Interviewer: The target is a META domain-containing protein: MPMRALIALLLISGCMRDETVSAYGAADVTWRLQELNGTAVSAPMTLEFLEGGALRGDAPCNQFNGLNTAPYPWFEVTQLILTERACPNLGAEVEFLSALQSMQQSEIAGATLILRHEDGREMVFSAGD

The starting antibody Fv, with heavy (HC) and light (LC) chains each numbered sequentially, is: VH: EVQLVESGGGLVQPGGSLRLSCAASGFTFSSYAMHWVRKAPGKGLEWVARISTRDGSTRYADSVKGRFTISADTSKNTAYLQMNSLRAEDTAVYYCSRPLVPSTTALAYWGQGTLVTVSS VL: DIQMTQSPSSLSASVGDRVTITCRASQDIYNALAWYQEKPGKAPKLLIYSANTLQSGVPSRFSGSRSGTDFTLTISSLQPEDFATYYCQQFYTGRGTFGQGTKVEIK

Folding the sequences together gives this model.
């Protein structure tokens, strides 16, 4: 095999590595939102990280799916898709999803996931079952 | 960034028809509902119609139901408002708008508007 | 049908004044309420969503609150650029109903 063919195989293998927050302890966990911008939340809201940068979760009224392919410690949700149910907590749902869409950094600290915006806003999640 | 550009407004006689277009860019069009809102002279904002770009479901204000049809072409990133049986009270600036998040009507992004005048 | 009743229809105030605009929903809409600013010749601008959350880029002198079906927009210290018409809008249903609007005039 020519030297360039071996280099191409190594680059392809390296490019398939998961560099997102899921590779740094976020995978296989249901993250439960505890605080939004310093205020404790009462409605259940969850986030899970899946293969290929996929994410999903429960907002108060709807289930959602999206992507985060940004490498850790960066974070960027794209392609967010929701079901379309109305319920009493729709206002809280809009706050949750708007915050999630705006977050730029992630931090894993044991059983805690923190998402941050550059202006100091943050979402604090705890590990669930 | 997010841009919405309306077109197709103009002068039309009562009973006539117009089709408005809203060209969208800077976001994943198929993720967000699209809305039309109008402002008639001397009046406030009136929500007109909504379409889900995901499943095609629609909702209309009672004032336009049966006369207006909202649609979307995801291959062109464009929403449309087909307006039939136009009346003088339909005279307004028509805005297209995109919600803040995919499934709500809190409208974060707006086009410049296109004027529709219904007059004999 | 959800009706949004906004008051007052207009008001005049001086720069520096505290301005309060109210909006009442005909049924419970929980926190699913937004506030908009409209200036002549411009598209509406989202100020506040979910009753009390400021949209990005909106000055902190704007705030919103809720008591049951009554919602309030407050401008804590009115500025010359705040001359505009303000609208509330419910987004609890897919119909997006607006209030009638409040015109704020600066003396």
């Amino acid at each position: 095999m020519p030297m360039r063919a071996l280099i191409a195989l190594l680059l392809i293998s390296g490019c398939m590595r998961d560099e997102t927050v899921s590779a740094y302890g976020a995978a296989d966990v249901t993250w439960r939102l505890q605080e939004l911008n310093g205020t404790a939340v009462s409605a259940p809201m969850t986030l899970e990280f899946l293969e290929g940068g996929a994410l999903r979760g429960d907002a108060p009224c709807n289930q959602f799916n999206g992507l985060n392919t940004a490498p850790y410690p960066w974070f960027e949700v794209t392609q967010l898709i929701l079901t379309e149910r109305a319920c009493p907590n729709l206002g809280a749902e809009v706050e949750f999803l708007s915050a999630l869409q705006s977050m730029q950094q992630s931090e894993i600290a044991g059983a805690t996931l923190i998402l941050r915006h550059e202006d100091g806003r943050e979402m604090v999640f705890s590990a669930g079952d | 960034e997010v841009q919405l550009v309306e077109s197709g407004g103009g002068l039309v006689q009562p009973g006539g028809s117009l089709r408005l277009s809203c060209a969208a860019s800077g976001f994943t069009f198929s993720s967000y509902a699209m809305h039309w809102v109008r402002k008639a002279p001397g009046k406030g904002l009136e929500w007109v119609a909504r379409i889900s770009t995901r499943d095609g479901s629609t909702r209309y204000a009672d004032s336009v139901k049966g006369r207006f049809t909202i649609s979307a072409d995801t291959s062109k990133n464009t929403a449309y408002l087909q307006m039939n049986s136009l009346r003088a009270e339909d005279t307004a600036v028509y805005y297209c708008s995109r919600p803040l998040v995919p499934s709500t009507t809190a409208l974060a992004y707006w086009g410049q508007g296109t004027l529709v005048t219904v007059s004999s | 049908d959800i009706q949004m009743t906004q008051s007052p229809s207009s008001l005049s105030a001086s720069v520096g004044d505290r301005v309060t605009i109210t909006c009442r929903a005909s049924q419970d809409i929980y926190n699913a309420l937004a506030w908009y600013q409209e200036k002549p010749g411009k598209a509406p601008k989202l100020l506040i969503y979910s009753a009390n959350t400021l949209q990005s880029g909106v000055p902190s002198r704007f705030s919103g609150s809720r008591s049951g079906t009554d919602f309030t927009l407050t401008i804590s210290s009115l500025q010359p650029e705040d001359f505009a018409t303000y609208y509330c809008q419910q987004f609890y249903t897919g119909r997006g109903t607006f209030g009638q609007g409040t015109k704020v005039e600066i003396k």

Designer: All structures and binding effects here are predictions, and experiments might show something different.

Interviewer: What does LC Tyr30Phe do to affinity for the target?

Designer: It leaves predicted affinity about the same. Either ring rests against target Pro88, which suggests that the tyrosine hydroxyl adds little. The starting sequence remains the working design.

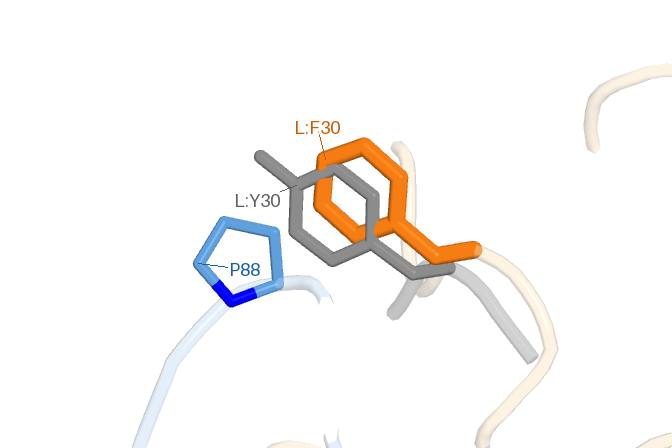
LC Tyr30Phe is shown beside target Pro88, with the old side chain gray, the new one orange and the target blue. In every panel, a dashed line is a polar contact in that particular model; only those that persist from model to model count as bonds in the text.

Interviewer: Is the design with HC Ser31Asn and HC Ser52Arg a tighter or looser binder?

Designer: Much looser, by prediction, so neither is kept. Beforehand, HC Ser31 grazes target Gln79, Leu80 and Ile81, and HC Ser52 hydrogen-bonds to target Glu84. The variant cannot be placed reliably on the target, so contacts cannot explain the loss.

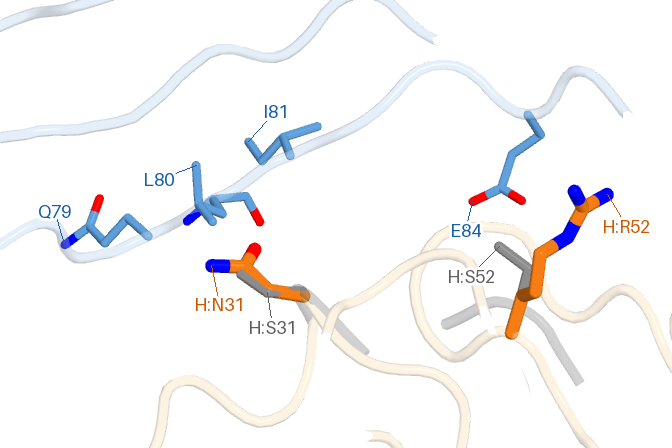
HC Ser31Asn and Ser52Arg are shown with target Gln79, Leu80, Ile81 and Glu84.

Interviewer: Is HC Ser103Gly with HC Ala106Leu better, worse or the same for binding?

Designer: Better in the predictions, and it becomes the working design. In the third HC loop, Ala106 has no steady contact, whereas leucine reaches target Val94. HC Ser103 brushes target Leu82, Thr83, Glu84 and Glu93, and glycine brushes only Glu84. Elsewhere, LC Tyr92 gains packing against target Ala86, while HC Ser52 loses its hydrogen bond. The new hydrophobic contacts may help, but neither replacement can be credited alone.

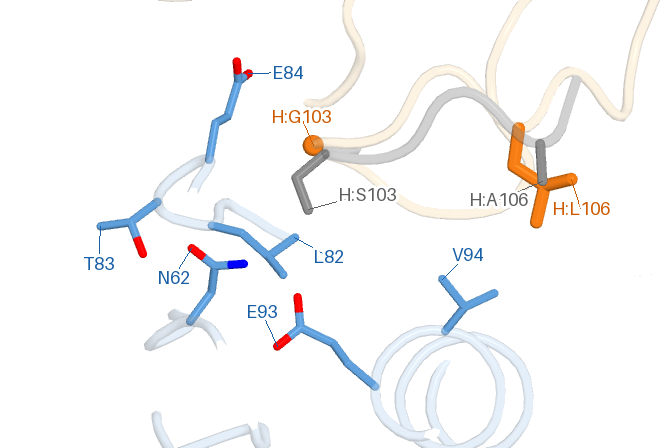
HC Ser103Gly and Ala106Leu are shown with target Leu82, Thr83, Glu84, Glu93 and Val94.

Interviewer: Does HC Ser52Arg with HC Ser57Asn give the target a stronger partner?

Designer: Yes, a stronger predicted partner, and both carry forward. Neither serine in this second HC loop now has a steady target contact. HC Arg52 lies against target Glu84 and forms a salt bridge with it, while HC Asn57 stays unengaged. Charge pairing is a plausible reason, although the earlier loss with this arginine suggests that the accompanying replacements matter.

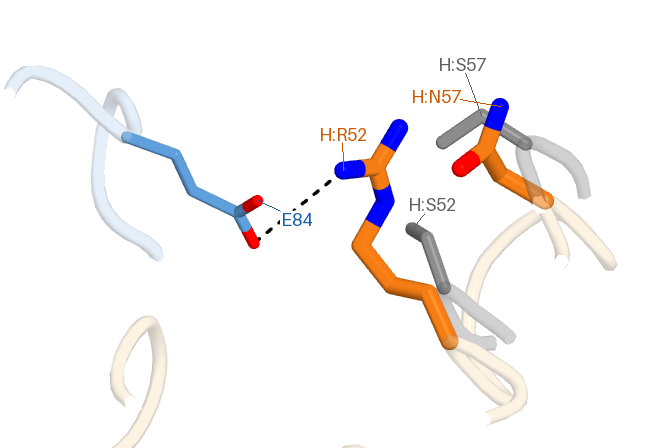
HC Ser52Arg and Ser57Asn are shown with target Glu84.

Interviewer: Rank LC Tyr30Asn against the working design: which binds more strongly?

Designer: The working design, by a wide predicted margin. Asparagine still touches target Pro88 and adds a hydrogen bond to its backbone, but LC Tyr92 loses its packing against target Ala86 and Cys87. The ring in the first LC loop may support that neighboring patch.

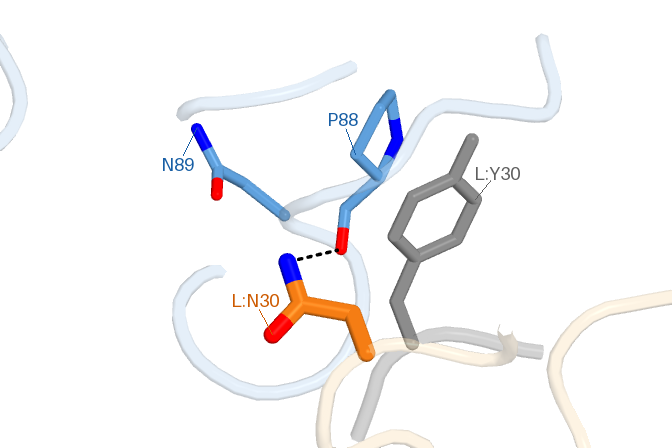
LC Tyr30Asn is shown with target Pro88 and Asn89.

Interviewer: Is LC Tyr30Thr going to bind worse?

Designer: Yes, it is expected to bind far worse. Threonine also meets target Pro88 and bonds to its backbone, while LC Tyr92 loses target Cys87. A small polar side chain seems a poor substitute for the ring, so tyrosine stays.

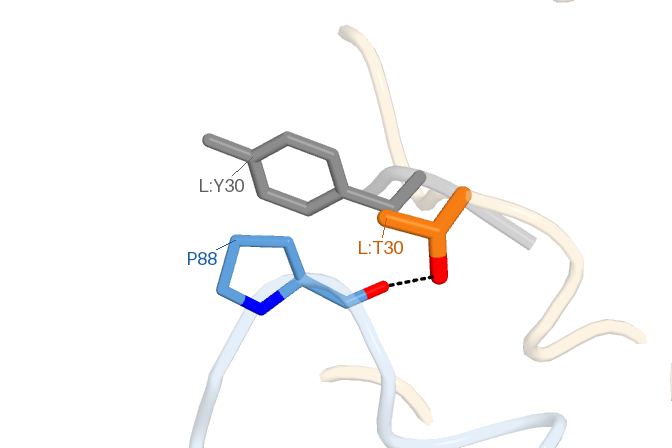
LC Tyr30Thr is shown with target Pro88.

Interviewer: What do HC Thr104Tyr and LC Ala32Ser together do to affinity?

Designer: They reduce predicted affinity and are dropped. HC Thr104 only skims target Leu90 and Val94. Tyrosine packs against those plus target Leu82 and Glu93, and hydrogen-bonds to target Asn62 and Glu93. LC position 32 stays marginal, grazing target Leu90 and now Gly91. However, HC Leu106 loses target Val94 and LC Phe91 loses target Leu90, so the bulky ring may displace existing contacts.

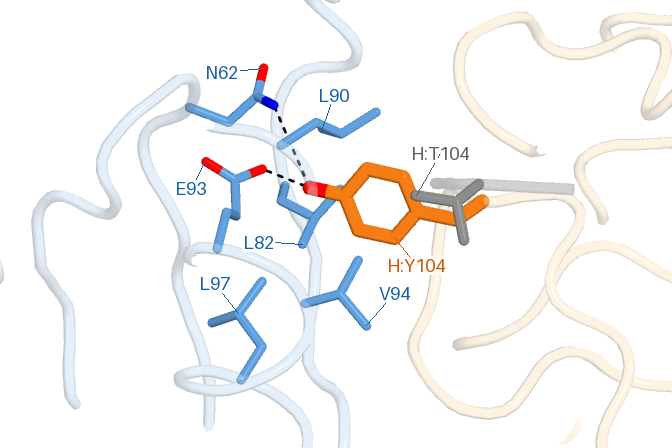
HC Thr104Tyr is shown with target Asn62, Leu82, Leu90, Glu93 and Val94.

Interviewer: Is HC Thr104Tyr alone tighter or looser than the working design?

Designer: Far looser, as modelled, so threonine stays. Tyrosine again bonds to target Asn62 and Glu93 and packs against Leu90 and Glu93, and the first HC loop gains contacts. But HC Arg52 loses its packing against target Glu84, and HC Leu100 loses both target Ser98 and its backbone hydrogen bond to target Gln101. In both designs, accommodating tyrosine appears to cost more than it brings.

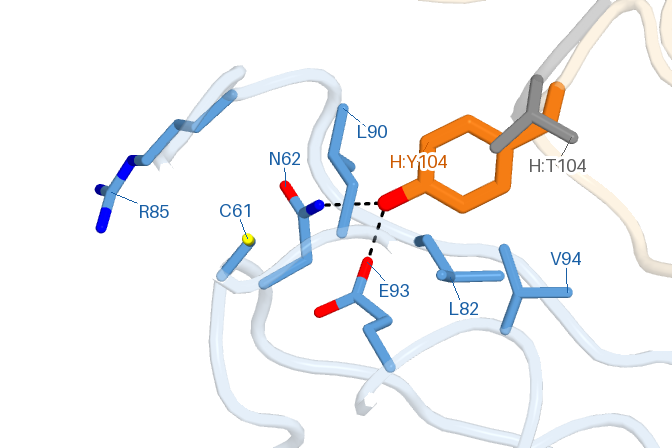
HC Thr104Tyr is shown with target Asn62, Leu82, Leu90, Glu93 and Val94.

Interviewer: Is LC Phe91Met with LC Tyr92Asp better, worse or the same?

Designer: Predicted binding is much worse, so both rings in the third LC loop stay. Methionine keeps phenylalanine's contact with target Val94 but loses Leu90. Aspartate merely brushes target Ala86 and Leu90, where tyrosine covers Ala86 and Cys87. HC Leu100 and Leu106 also lose packing, and new contacts from HC Thr104 and LC Thr93 apparently cannot compensate.

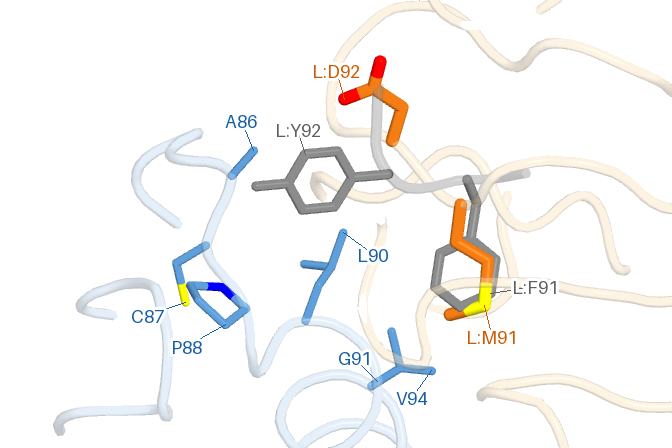
LC Phe91Met and Tyr92Asp are shown with target Ala86, Cys87, Leu90 and Val94.

Interviewer: Does HC Val101Ile with LC Tyr30His make a stronger partner?

Designer: No, a weaker one by prediction, and it is set aside. Isoleucine meets target Val94, Leu97 and Ser98 just as valine does, and histidine keeps the contact with target Pro88. These contacts do not explain the decline.

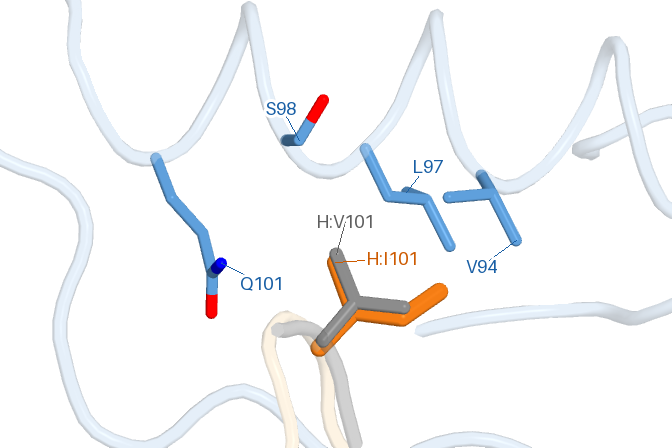
HC Val101Ile is shown with target Val94, Leu97, Ser98 and Gln101.

Interviewer: Which binds more strongly, the working design or LC Tyr30His with LC Asn31Leu?

Designer: The working design is predicted to bind far more strongly. Histidine again sits against target Pro88, and LC position 31 hardly reaches target Gly91 with either side chain. The smaller, more polar ring may contribute, but the contacts show no clear cause.

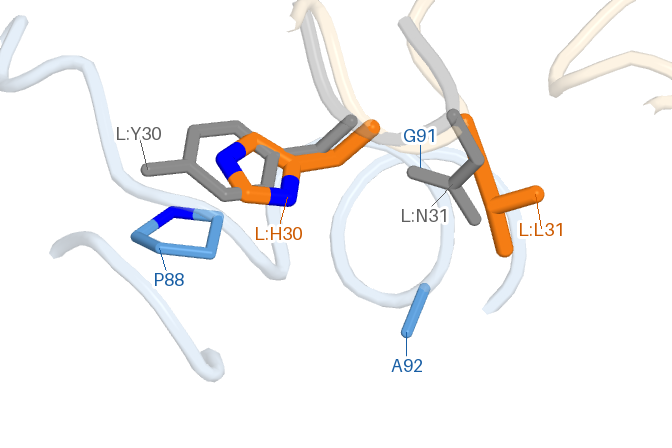
LC Tyr30His and Asn31Leu are shown with target Pro88, Gly91 and Ala92.

Interviewer: Is LC Phe91Leu going to bind worse?

Designer: Yes, far worse in the predictions, so phenylalanine stays. Its ring spans target Leu90 and Val94, whereas the leucine design has no dependable bound arrangement. Hydrophobicity alone seems insufficient here, and the ring's size or flat shape may matter.

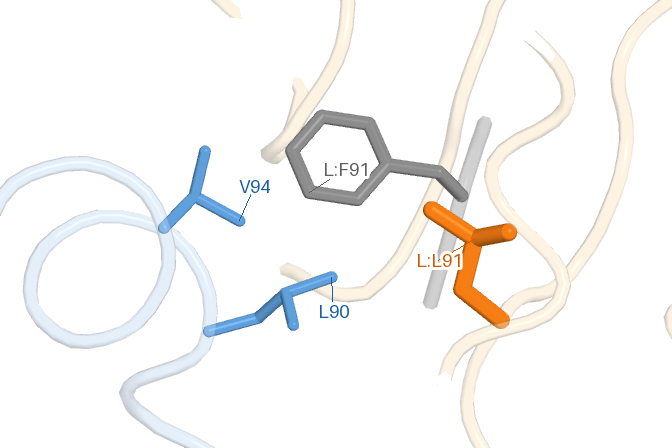
LC Phe91Leu is shown with target Leu90 and Val94.

Interviewer: What do HC Ser31Asp and HC Leu106Phe do to affinity?

Designer: They sharply reduce computed affinity, and neither is kept. HC Ser31 lightly touches target Gln79 and Leu80, and HC Leu106 rests against target Val94. The variant's placement is uncertain, leaving open whether added charge, added bulk or both are responsible.

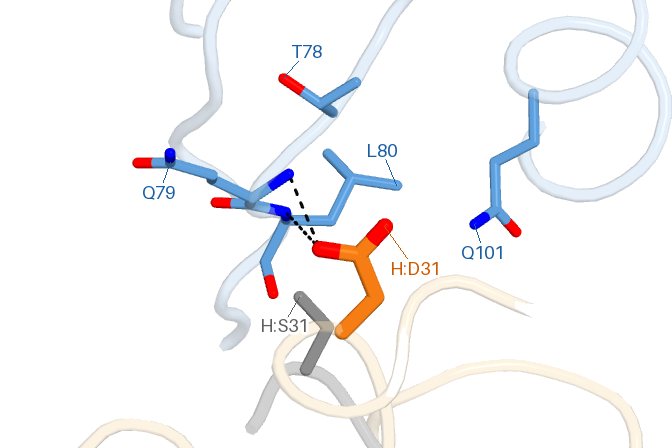
HC Ser31Asp is shown with target Thr78, Gln79, Leu80 and Gln101.

Interviewer: Is HC Leu106Tyr with LC Tyr92Arg tighter or looser?

Designer: Much looser, by prediction, so the working design stands. The pair alters side chains that cover target Val94, Ala86 and Cys87. Those largely nonpolar surfaces may suit the replacements poorly, but there is no trustworthy pose to show new contacts.

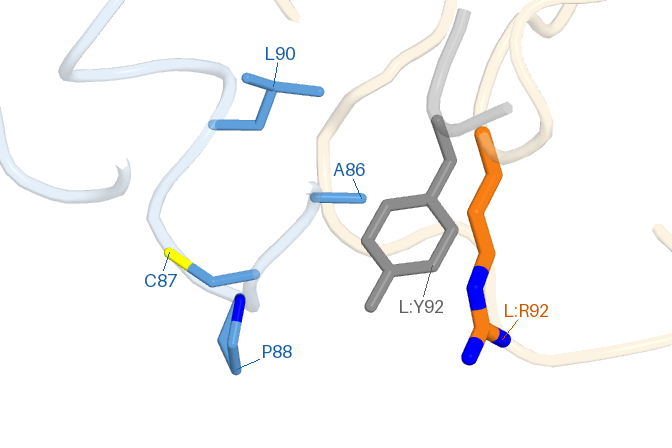
LC Tyr92Arg, laid onto the earlier design's pose, is shown with target Ala86, Cys87, Pro88 and Leu90.

Interviewer: Is HC Ser31Asn with LC Tyr92Val better, worse or the same?

Designer: Far worse for modelled binding, and both are dropped. HC position 31 still grazes target Gln79 and Leu80. Valine gives up tyrosine's packing against target Ala86 and Cys87, only skimming Ala86 and Leu90, and HC Leu100 loses its backbone bond to target Gln101. Valine may be too short, though its effect is not isolated.

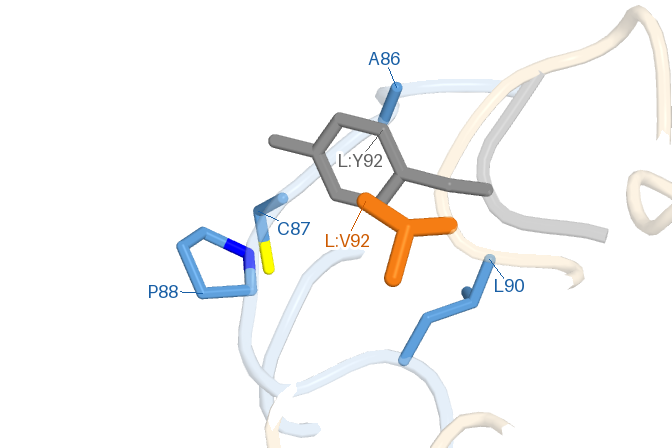
LC Tyr92Val is shown with target Ala86, Cys87, Pro88 and Leu90.

Interviewer: Does HC Arg54Phe with HC Val101Leu give the target a stronger partner?

Designer: No, a much weaker predicted one, so neither carries forward. Phenylalanine lies against target Ile81 as arginine does. Leucine keeps target Val94 and Leu97 but loses Ser98, and neighboring HC Leu100 loses its backbone bond to target Gln101. Leucine's different shape may shift the loop, but either replacement could contribute.

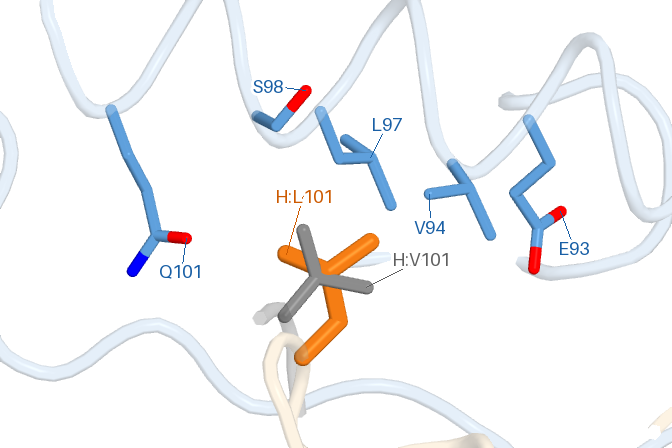
HC Val101Leu is shown with target Val94, Leu97, Ser98 and Gln101.

Interviewer: Rank LC Gly94Gln against the working design: which binds more strongly?

Designer: The variant is predicted to be stronger and becomes the working design. Glycine, in the third LC loop, has no steady target contact, and glutamine only just reaches target Glu84. So light a touch does not clearly explain the gain.

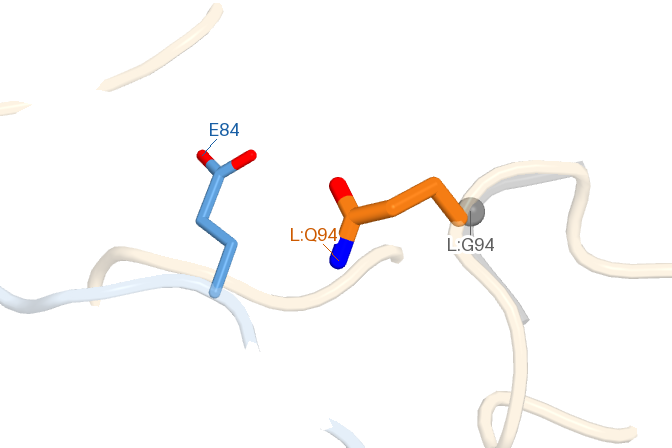
LC Gly94Gln is shown with target Glu84.

Interviewer: Which design is best overall?

Designer: The one carrying HC Ser52Arg, Ser57Asn, Ser103Gly and Ala106Leu with LC Gly94Gln. Its interface is confidently modelled, and it is predicted to bind far better than the start: VH: EVQLVESGGGLVQPGGSLRLSCAASGFTFSSYAMHWVRKAPGKGLEWVARIRTRDGNTRYADSVKGRFTISADTSKNTAYLQMNSLRAEDTAVYYCSRPLVPGTTLLAYWGQGTLVTVSS VL: DIQMTQSPSSLSASVGDRVTITCRASQDIYNALAWYQEKPGKAPKLLIYSANTLQSGVPSRFSGSRSGTDFTLTISSLQPEDFATYYCQQFYTQRGTFGQGTKVEIK

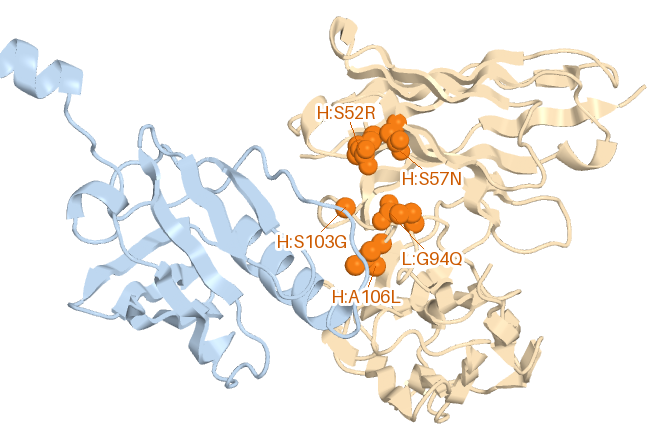
The final complex shows the target pale blue and the binder pale orange, with side chains that differ from the start as orange spheres.

Interviewer: What does this target want from a binder?

Designer: Along the target helix, the predictions favor closely fitted hydrophobic side chains: HC Val101 against target Val94, Leu97 and Ser98, HC Leu106 against target Val94, and LC Phe91 against target Leu90 and Val94. Hydrogen bonds accompany them, from HC Tyr32 and the HC Leu100 backbone to target Gln101, and from LC Ser50 and Thr53 to target Gly91 and Glu95, respectively.

Along the target loop, they favor positive charge from HC Arg50 and Arg52 at target Glu84, with LC Gln94 nearby. They also favor tyrosine or phenylalanine at LC position 30 over target Pro88, and LC Tyr92 over target Ala86 and Cys87. Support for HC Arg52 comes paired with HC Asn57, and for HC Leu106 with HC Gly103.

They disfavor small polar residues at LC position 30, leucine at LC position 91 and tyrosine at HC position 104. Paired replacements also argue, less directly, against removing LC Tyr92 or enlarging HC Ser31, Val101 or Leu106. Here, extra hydrogen bonds do not appear to repay the loss of established packing.